Mutations in a nanobody designed against ribosomal protein L30

The target is bacterial 50S ribosomal protein L30: MTDVATKPKGPSRRARKAAGGRAIKVTLVRSLIGSPRDQRETAKGLGLRKLRSHAVLEDTPAVRGMVRKIAHAVEVETVEKP

The starting nanobody (VHH), numbered sequentially like the target, was: QVQLVESGGGVVQPGRSLRLSCAASGSISSIRFMGWYRQAPGKQRELVASIMVGSGITNYADSVKGRFTISRDNSKNTMYLQMNSLKPEDTAVYYCYAMTNDDIDDDTVYVKFYWGQGTQVTVSS

In silico complex, binder last:
Amino acid sequence: MTDVATKPKGPSRRARKAAGGRAIKVTLVRSLIGSPRDQRETAKGLGLRKLRSHAVLEDTPAVRGMVRKIAHAVEVETVEKP
Amino acid sequence: QVQLVESGGGVVQPGRSLRLSCAASGSISSIRFMGWYRQAPGKQRELVASIMVGSGITNYADSVKGRFTISRDNSKNTMYLQMNSLKPEDTAVYYCYAMTNDDIDDDTVYVKFYWGQGTQVTVSS
Repeated sequence: MTDVATKPKGPSRRARKAAGGRAIKVTLVRSLIGSPRDQRETAKGLGLRKLRSHAVLEDTPAVRGMVRKIAHAVEVETVEKP
Repeated sequence: QVQLVESGGGVVQPGRSLRLSCAASGSISSIRFMGWYRQAPGKQRELVASIMVGSGITNYADSVKGRFTISRDNSKNTMYLQMNSLKPEDTAVYYCYAMTNDDIDDDTVYVKFYWGQGTQVTVSS
């Protein structure tokens, strides 16, 4: 009699993130050339390095704050977490 | 996977200083931002400060501007929060976080967050 568990044990970190339920997809749609350095570096840190780049992020207050800095240059879309 | 370990918390009197540390290990080459959140009893977790890896550009909550300084030592993969002029309102558990980027395809990146266990800071007489 073998009770070999093939499923994950304990609370899943994935489940906690999924309990937040939603992600956002952020698309760079305007150039940040000529913009302040903090805006350009924020976009770079989010992976938005050129026009039409996309980033899929957890919808958290930290993320929303970063996106707000560049709100004029991005489109934001709420998506379901994969 | 990224692991984060905070240290440097403690009990101090108002007006004093503390320096928090957050050591990062694991898949650290993909870290793009690091920062600190805090959570006081019965309150929501709030952003304190963040720093972009590489450029060193920082961001602060209004409540800590001019008092707290975030910095990072790339050679040690360690982030610091220098907290000066501490007030009782700064009492909270401080959590460090890291944000990583993973490529999904040529045009799309998935961004993940990792959190430390927290370190208690108590400012009281």

All structures and outcomes described here were predicted by computation, and none was measured.

Trial 1. S55G+N59S+Y110R altered two CDR2 residues and one in CDR3. The starting design, the first incumbent, had no reliable placement on the target, so the old residues had no assignable contacts. Predicted binding was reduced. The variant could not be placed with confidence either, leaving no structural explanation.

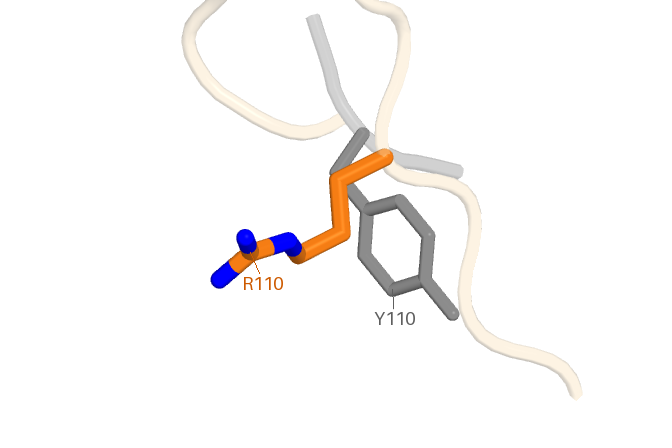
Y110R, with the old binder laid onto the new pose and no target residue near enough to draw; close-ups show old side chains in gray, new ones in orange and target residues in blue. These views use one predicted model apiece and draw its polar contacts as dashes; a bond that most other predictions lack is treated as absent in the text.

Trial 2. F33Y+S55L+T108Y enlarged one side chain in each CDR of the starting design, again at positions without known partners. The combination was computed to be unfavorable. The binding mode remained uncertain, and no single mutation could be blamed.

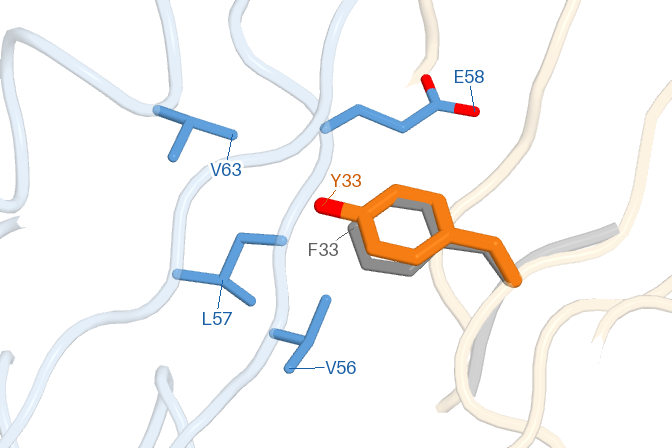
F33Y near target Val56, Leu57, Glu58 and Val63, with the old binder laid onto the new pose.

Trial 3. M52I+M99L+V109T replaced methionines in CDR2 and CDR3 and added a hydroxyl to CDR3, where contacts were likewise undefined. Predicted binding was improved, and the variant became the incumbent. A credible complex emerged, with Ile52 against target Glu41 and Leu99 against target Leu46 and Met66. Thr109 lay by target Gly47 and made backbone hydrogen bonds to target His54 and Val56, pairing CDR3 with a strand. Branched side chains, less flexible than methionine, may have helped define this surface, although no mutation was tested alone.

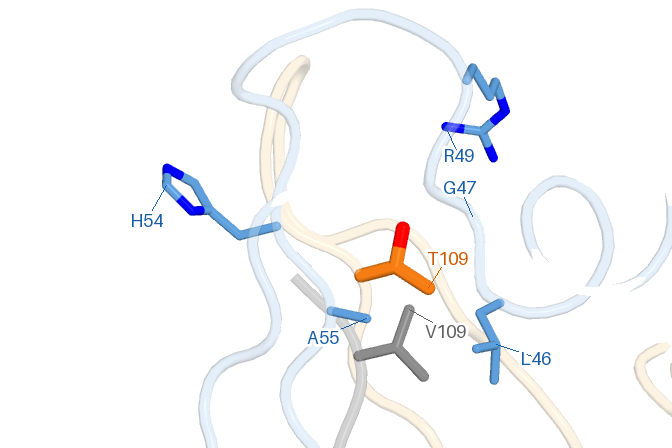
V109T beside target Leu46, Gly47, Arg49, His54 and Ala55.

Trial 4. N101F+Y110L changed two CDR3 residues. Asn101 had hydrogen-bonded to the backbone of target Gly45, and Tyr110 had rested against target Val56 and Pro82. Predicted binding was sharply reduced, and the incumbent stayed. The complex no longer had a dependable arrangement. Phenylalanine cannot supply a side-chain hydrogen bond and leucine lacks a broad aromatic face, so either loss may have mattered.

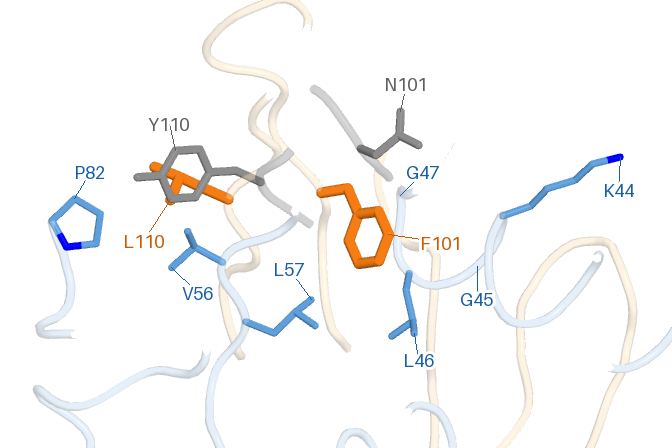
N101F+Y110L with target Lys44 to Gly47, Val56, Leu57 and Pro82.

Trial 5. In S55T+I57R+D106F, two mutations fell in CDR2 and one in CDR3. Ser55 had touched target Glu41, Ile57 had lain along target Arg37, Asp38 and Glu41 on a helix, and Asp106 had no consistent partner. The set was computed to be strongly unfavorable and was discarded. No trustworthy pose remained. Arginine might have paired with the nearby acids, but this charged patch may be better served by compact packing.

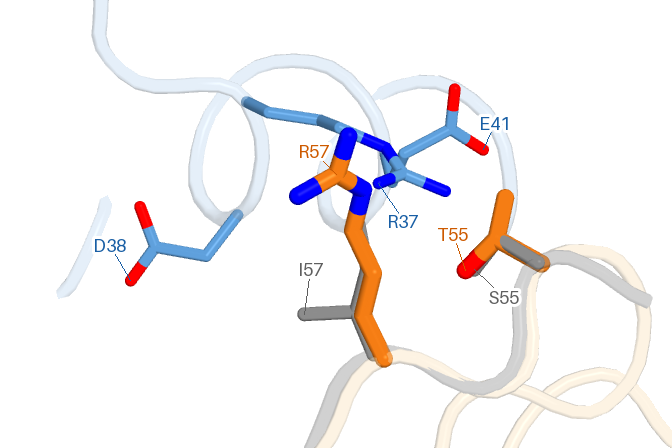
I57R+S55T near target Arg37, Asp38 and Glu41, with the variant laid onto the earlier pose.

Trial 6. D102T+D107L removed two negative charges from CDR3. Asp102 had no lasting contact, whereas Asp107 had formed a salt bridge with target Lys50 and a backbone hydrogen bond with target His54. Predicted binding was improved, and both mutations were carried forward. Leu107 kept the backbone bond and leaned against target Lys50 and Ser53, while Thr102 stayed clear of the target. Nonpolar contact with the lysine's long side chain may have compensated for the salt bridge.

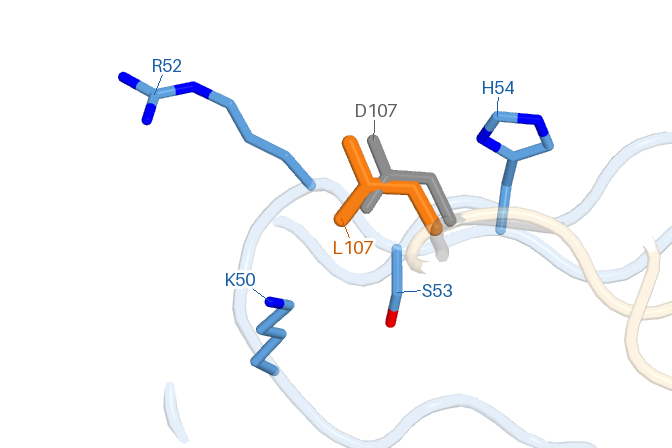
D107L beside target Lys50, Arg52, Ser53 and His54.

Trial 7. L107D+F113V reversed the mutation next to target Lys50 and Ser53 and shortened CDR3 Phe113, which had covered target Ala62, Val63 and Met66. Predicted binding was reduced, so the incumbent stood. Asp107 recovered its salt bridge and binder Phe33 reached target Leu46, but Val113 touched only target Glu58. Uncovering the hydrophobic helical patch was a plausible cost.

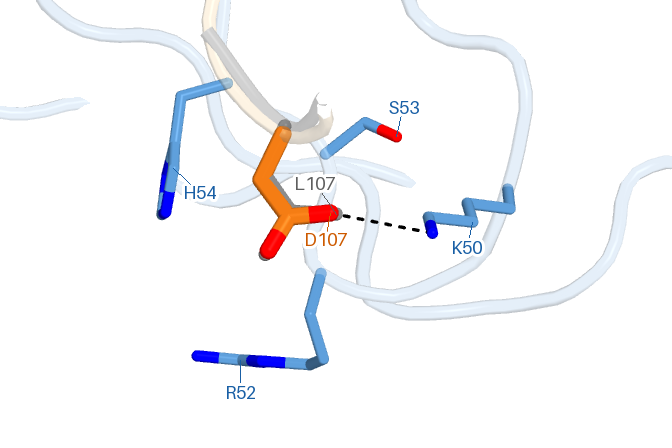
L107D beside target Lys50, Arg52, Ser53 and His54.

Trial 8. F33Y+S55N changed CDR1 and CDR2. Phe33 had sat against target Thr42, Gly45 and Met66, and Ser55 against target Glu41. A large reduction in binding was predicted, and neither mutation was kept. Tyr33 retained target Gly45 and Met66 but lost Thr42, and Asn55 made no persistent contact. The added hydroxyl may have fitted poorly between the target's helices, though the CDR2 change could also have contributed.

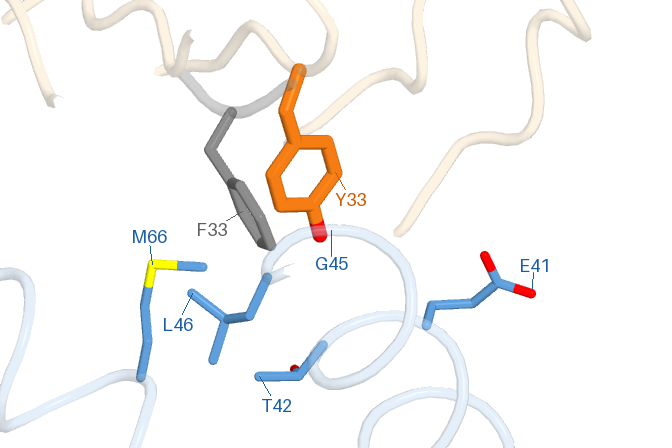
F33Y among target Glu41, Thr42, Gly45, Leu46 and Met66.

Trial 9. T108R+Y110H+V111T altered the strand-pairing part of CDR3. Thr108 had touched and hydrogen-bonded to target His54, and Tyr110 had contacted target Val56 and Pro82. Val111 had met target Leu46 and Leu57 while pairing with the backbone of target Val56. The result was computed to be highly unfavorable, and the incumbent was retained. Arg108 still touched His54 but without the hydrogen bond, His110 disengaged, and Thr111 lost Leu46. Binder Thr109 also lost its backbone bond to target Val56, and binder Phe113 and Trp115 lost helical contacts. New polar bonds, including a salt bridge from binder Asp106 to target Lys50, apparently could not offset the poorer packing and pairing.

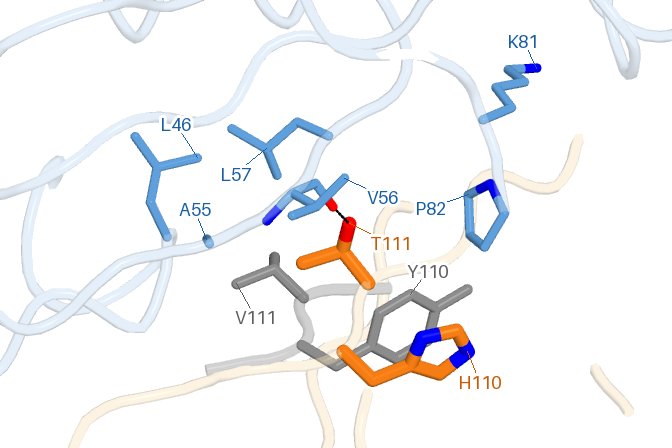
V111T+Y110H with target Leu46, Ala55, Val56, Leu57, Lys81 and Pro82.

Trial 10. T108F+F113Y placed new aromatic residues in CDR3, where Thr108 had hydrogen-bonded to target His54 and Phe113 had covered target Ala62, Val63 and Met66. Predicted binding was essentially unchanged, and the incumbent remained. Phe108 spread over target His54 and Val56, while Tyr113 shifted to target Thr60 and Ala62. Target Leu46 gained contact with binder Phe33 but lost it with binder Val111. Gains and losses may have roughly cancelled.

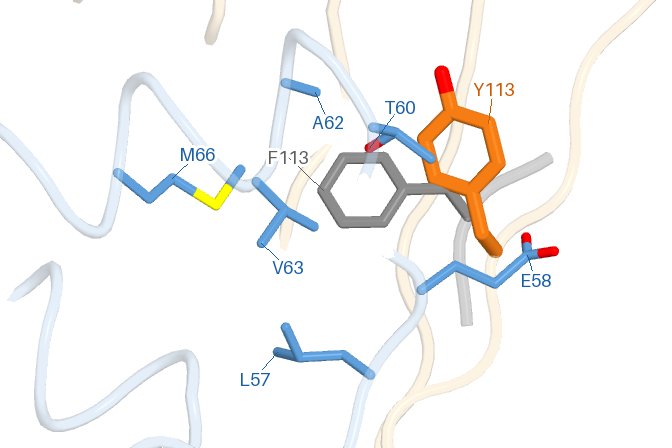
F113Y near target Leu57, Glu58, Thr60, Ala62, Val63 and Met66.

Trial 11. R32H+F33Y+I52L modified the CDR1 and CDR2 residues facing one target helix. Arg32 had touched target Gly45, Phe33 target Thr42, Gly45 and Met66, and Ile52 target Glu41. Predicted binding was greatly reduced, and the variant was rejected. Its position on the target became uncertain. These fairly conservative mutations together suggested a surface sensitive to side-chain shape.

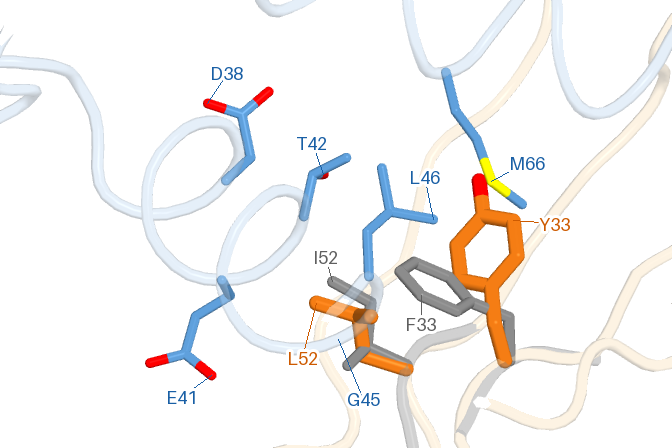
F33Y+I52L near target Asp38, Glu41, Thr42, Gly45, Leu46 and Met66, with the variant laid onto the earlier pose.

Trial 12. D103P+I104L+L107D lay within CDR3. Asp103 had formed a salt bridge with target Arg49, Ile104 had no regular partner, and Leu107 had contacted target Lys50 and Ser53. This combination was computed to be favorable and became the incumbent. Asp107 again paired with target Lys50 and kept the backbone bond to target His54, while neither Pro103 nor Leu104 engaged the target. Proline may have stiffened the loop. Because both exchanges at position 107 had now appeared in improved designs, neither aspartate nor leucine was clearly superior.

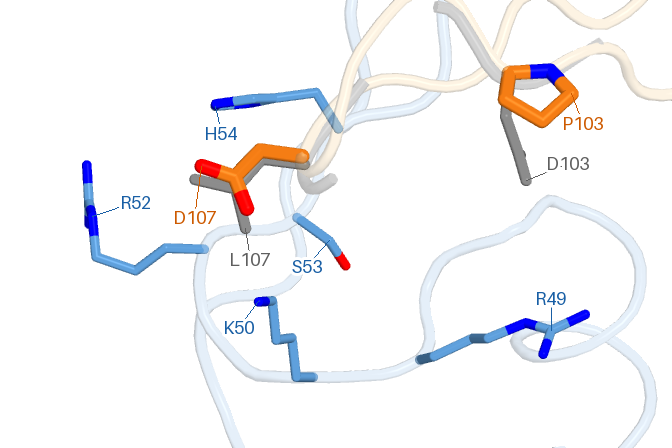
L107D+D103P with target Arg49, Lys50, Arg52, Ser53 and His54.

Trial 13. I28V+F113M shortened CDR1 Ile28, which had no stable target contact, and replaced Phe113, by then touching target Ala62 and Val63. Predicted binding was improved, and both mutations entered the incumbent. Val28 remained outside the interface, Met113 touched only target Ala62, and target Leu46 exchanged binder Leu99 for binder Phe33. Flexible methionine may have let the hydrophobic residues settle, but the contacts did not clearly explain the gain.

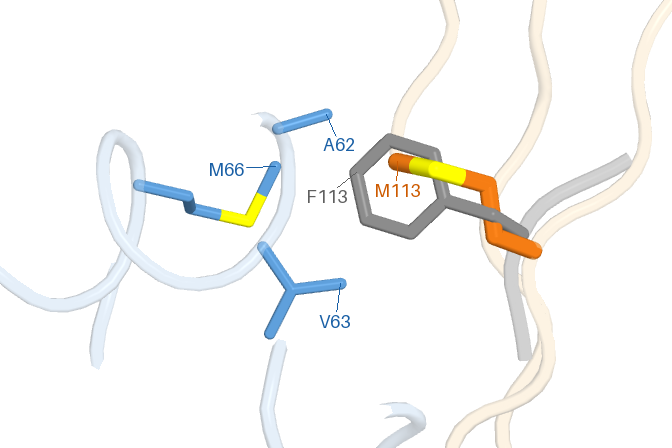
F113M beside target Ala62, Val63 and Met66.

Trial 14. S55G+L104E removed the CDR2 side chain touching target Glu41 and charged a CDR3 position that had no steady partner. The pair was computed to be unfavorable and was dropped. The backbone of Gly55 hydrogen-bonded to target Arg37, binder Asp107 and Thr108 gained hydrogen bonds to target His54, and Glu104 stayed unengaged. Since added bonds did not account for a decline, lost packing or greater CDR2 flexibility was a possible cause.

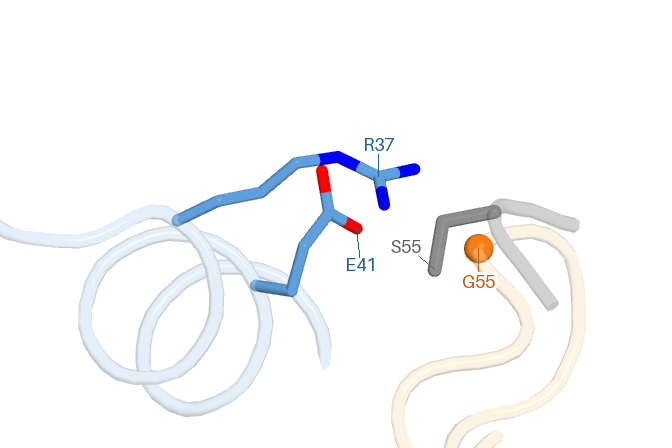
S55G beside target Arg37 and Glu41.

Trial 15. F33Y+I52T+T109I involved all three CDRs. Phe33 had contacted target Thr42, Gly45, Leu46 and Met66, Ile52 target Glu41, and Thr109 target Gly47 alongside its strand pairing. Predicted binding was markedly reduced, leaving the incumbent in place. Tyr33 lost Thr42 and Leu46, Thr52 still met Glu41, and Ile109 kept the pairing but lost Gly47. Binder Leu104 gained target Val56, but binder Arg32, Ser55 and Ile57 each gave up contact with the Arg37–Leu46 helix, suggesting that CDR1 and CDR2 had been unseated.

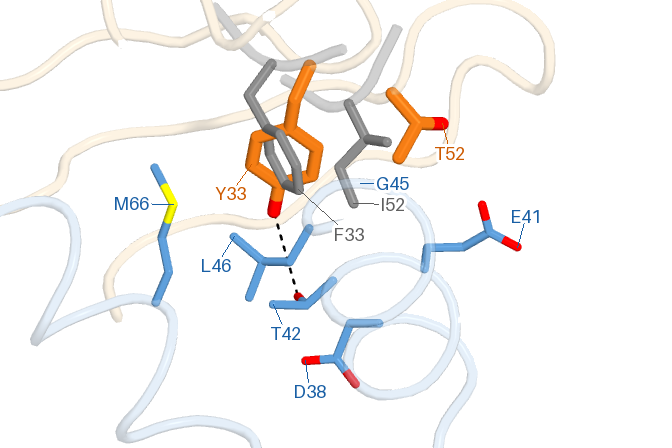
F33Y+I52T among target Asp38, Glu41, Thr42, Gly45, Leu46 and Met66.

Trial 16. I57V+Y97F+Y110D changed CDR2 and CDR3. Ile57 had rested on target Arg37, Asp38 and Glu41, Tyr97 had grazed target Met66, and Tyr110 had covered target Val56 and Pro82. Binding was predicted to be reduced, and the mutations were not adopted. Val57 kept the same partners, Phe97 met Met66 more fully, and binder Asn59 hydrogen-bonded to target Lys69. Asp110, however, only brushed Val56, making the loss of a ring over nonpolar surface the likeliest cause.

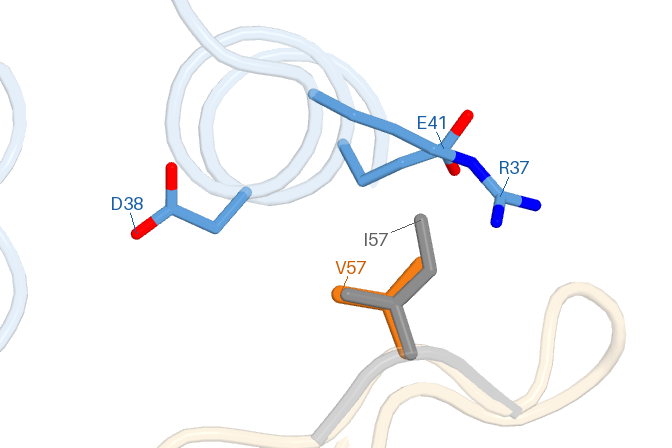
I57V near target Arg37, Asp38 and Glu41, with the old binder laid onto the new pose.

Trial 17. I57N+N101P+M113Y replaced the CDR2 residue against target Arg37, Asp38 and Glu41, the CDR3 hydrogen-bond donor to target Gly45, and the methionine on target Ala62. The variant was computed to be strongly unfavorable and did not displace the incumbent. Asn57 and Pro101 kept only marginal contacts, and Tyr113 moved to target Glu58 and Thr60, leaving Ala62 to binder Leu47 and Tyr97. As Tyr113 had been tolerated in trial 10, the weakened contacts at positions 57 and 101 were the more probable cause.

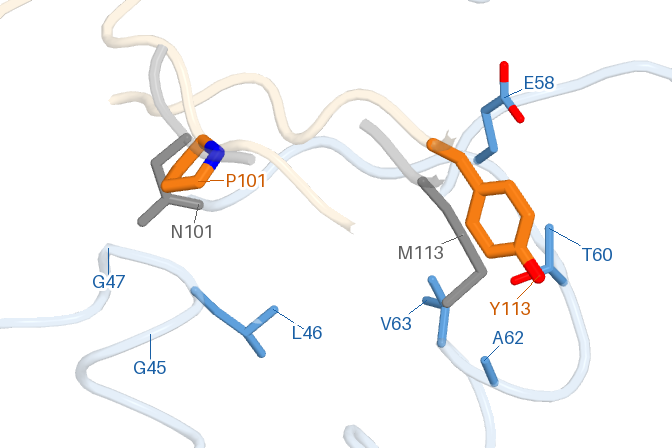
M113Y+N101P with target Gly45, Leu46, Gly47, Glu58, Thr60, Ala62 and Val63.

The best design overall came from trial 13 and carried I28V+M52I+M99L+D102T+D103P+I104L+V109T+F113M. It had a confidently modelled interface, and its predicted binding was greatly improved over the start.

Its sequence was: QVQLVESGGGVVQPGRSLRLSCAASGSVSSIRFMGWYRQAPGKQRELVASIIVGSGITNYADSVKGRFTISRDNSKNTMYLQMNSLKPEDTAVYYCYALTNTPLDDDTTYVKMYWGQGTQVTVSS

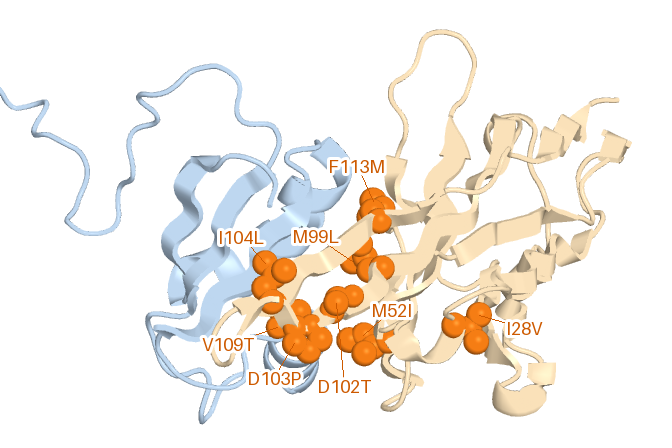
The whole final complex, with the target in pale blue, the binder in pale orange and side chains that differ from the start as orange spheres.

The predictions favored a binder that paired CDR3 with a target strand while covering the neighboring helices. The backbones of binder residues 107, 109 and 111 bonded to target His54 and Val56. Along this stretch, the preferred side chains were threonine at 109 near target Gly47, tyrosine at 110 over target Val56 and Pro82, and hydrophobic valine at 111 against target Leu46 and Leu57. Position 107 accepted aspartate or leucine beside target Lys50.

On the helices, the predictions favored nonpolar Phe33 and Leu99 at the target's Leu46–Met66 patch, and methionine or phenylalanine at 113 on target Ala62, which framework Tyr37 and Trp115 also touched. Binder Ile52, small Ser55 and Ile57 fitted around target Glu41, while binder Arg32 lay against target Gly45 and binder Asn101 hydrogen-bonded to its backbone.

The changes to avoid, on these predictions, were tyrosine at 33, replacement of Ser55, Asn101 or Tyr110, and polar side chains at 52, 57 or 111. All were tested alongside other mutations, so the individual preferences remained inferences. Extra hydrogen bonds or salt bridges did not rescue predicted binding in variants that gave up close packing.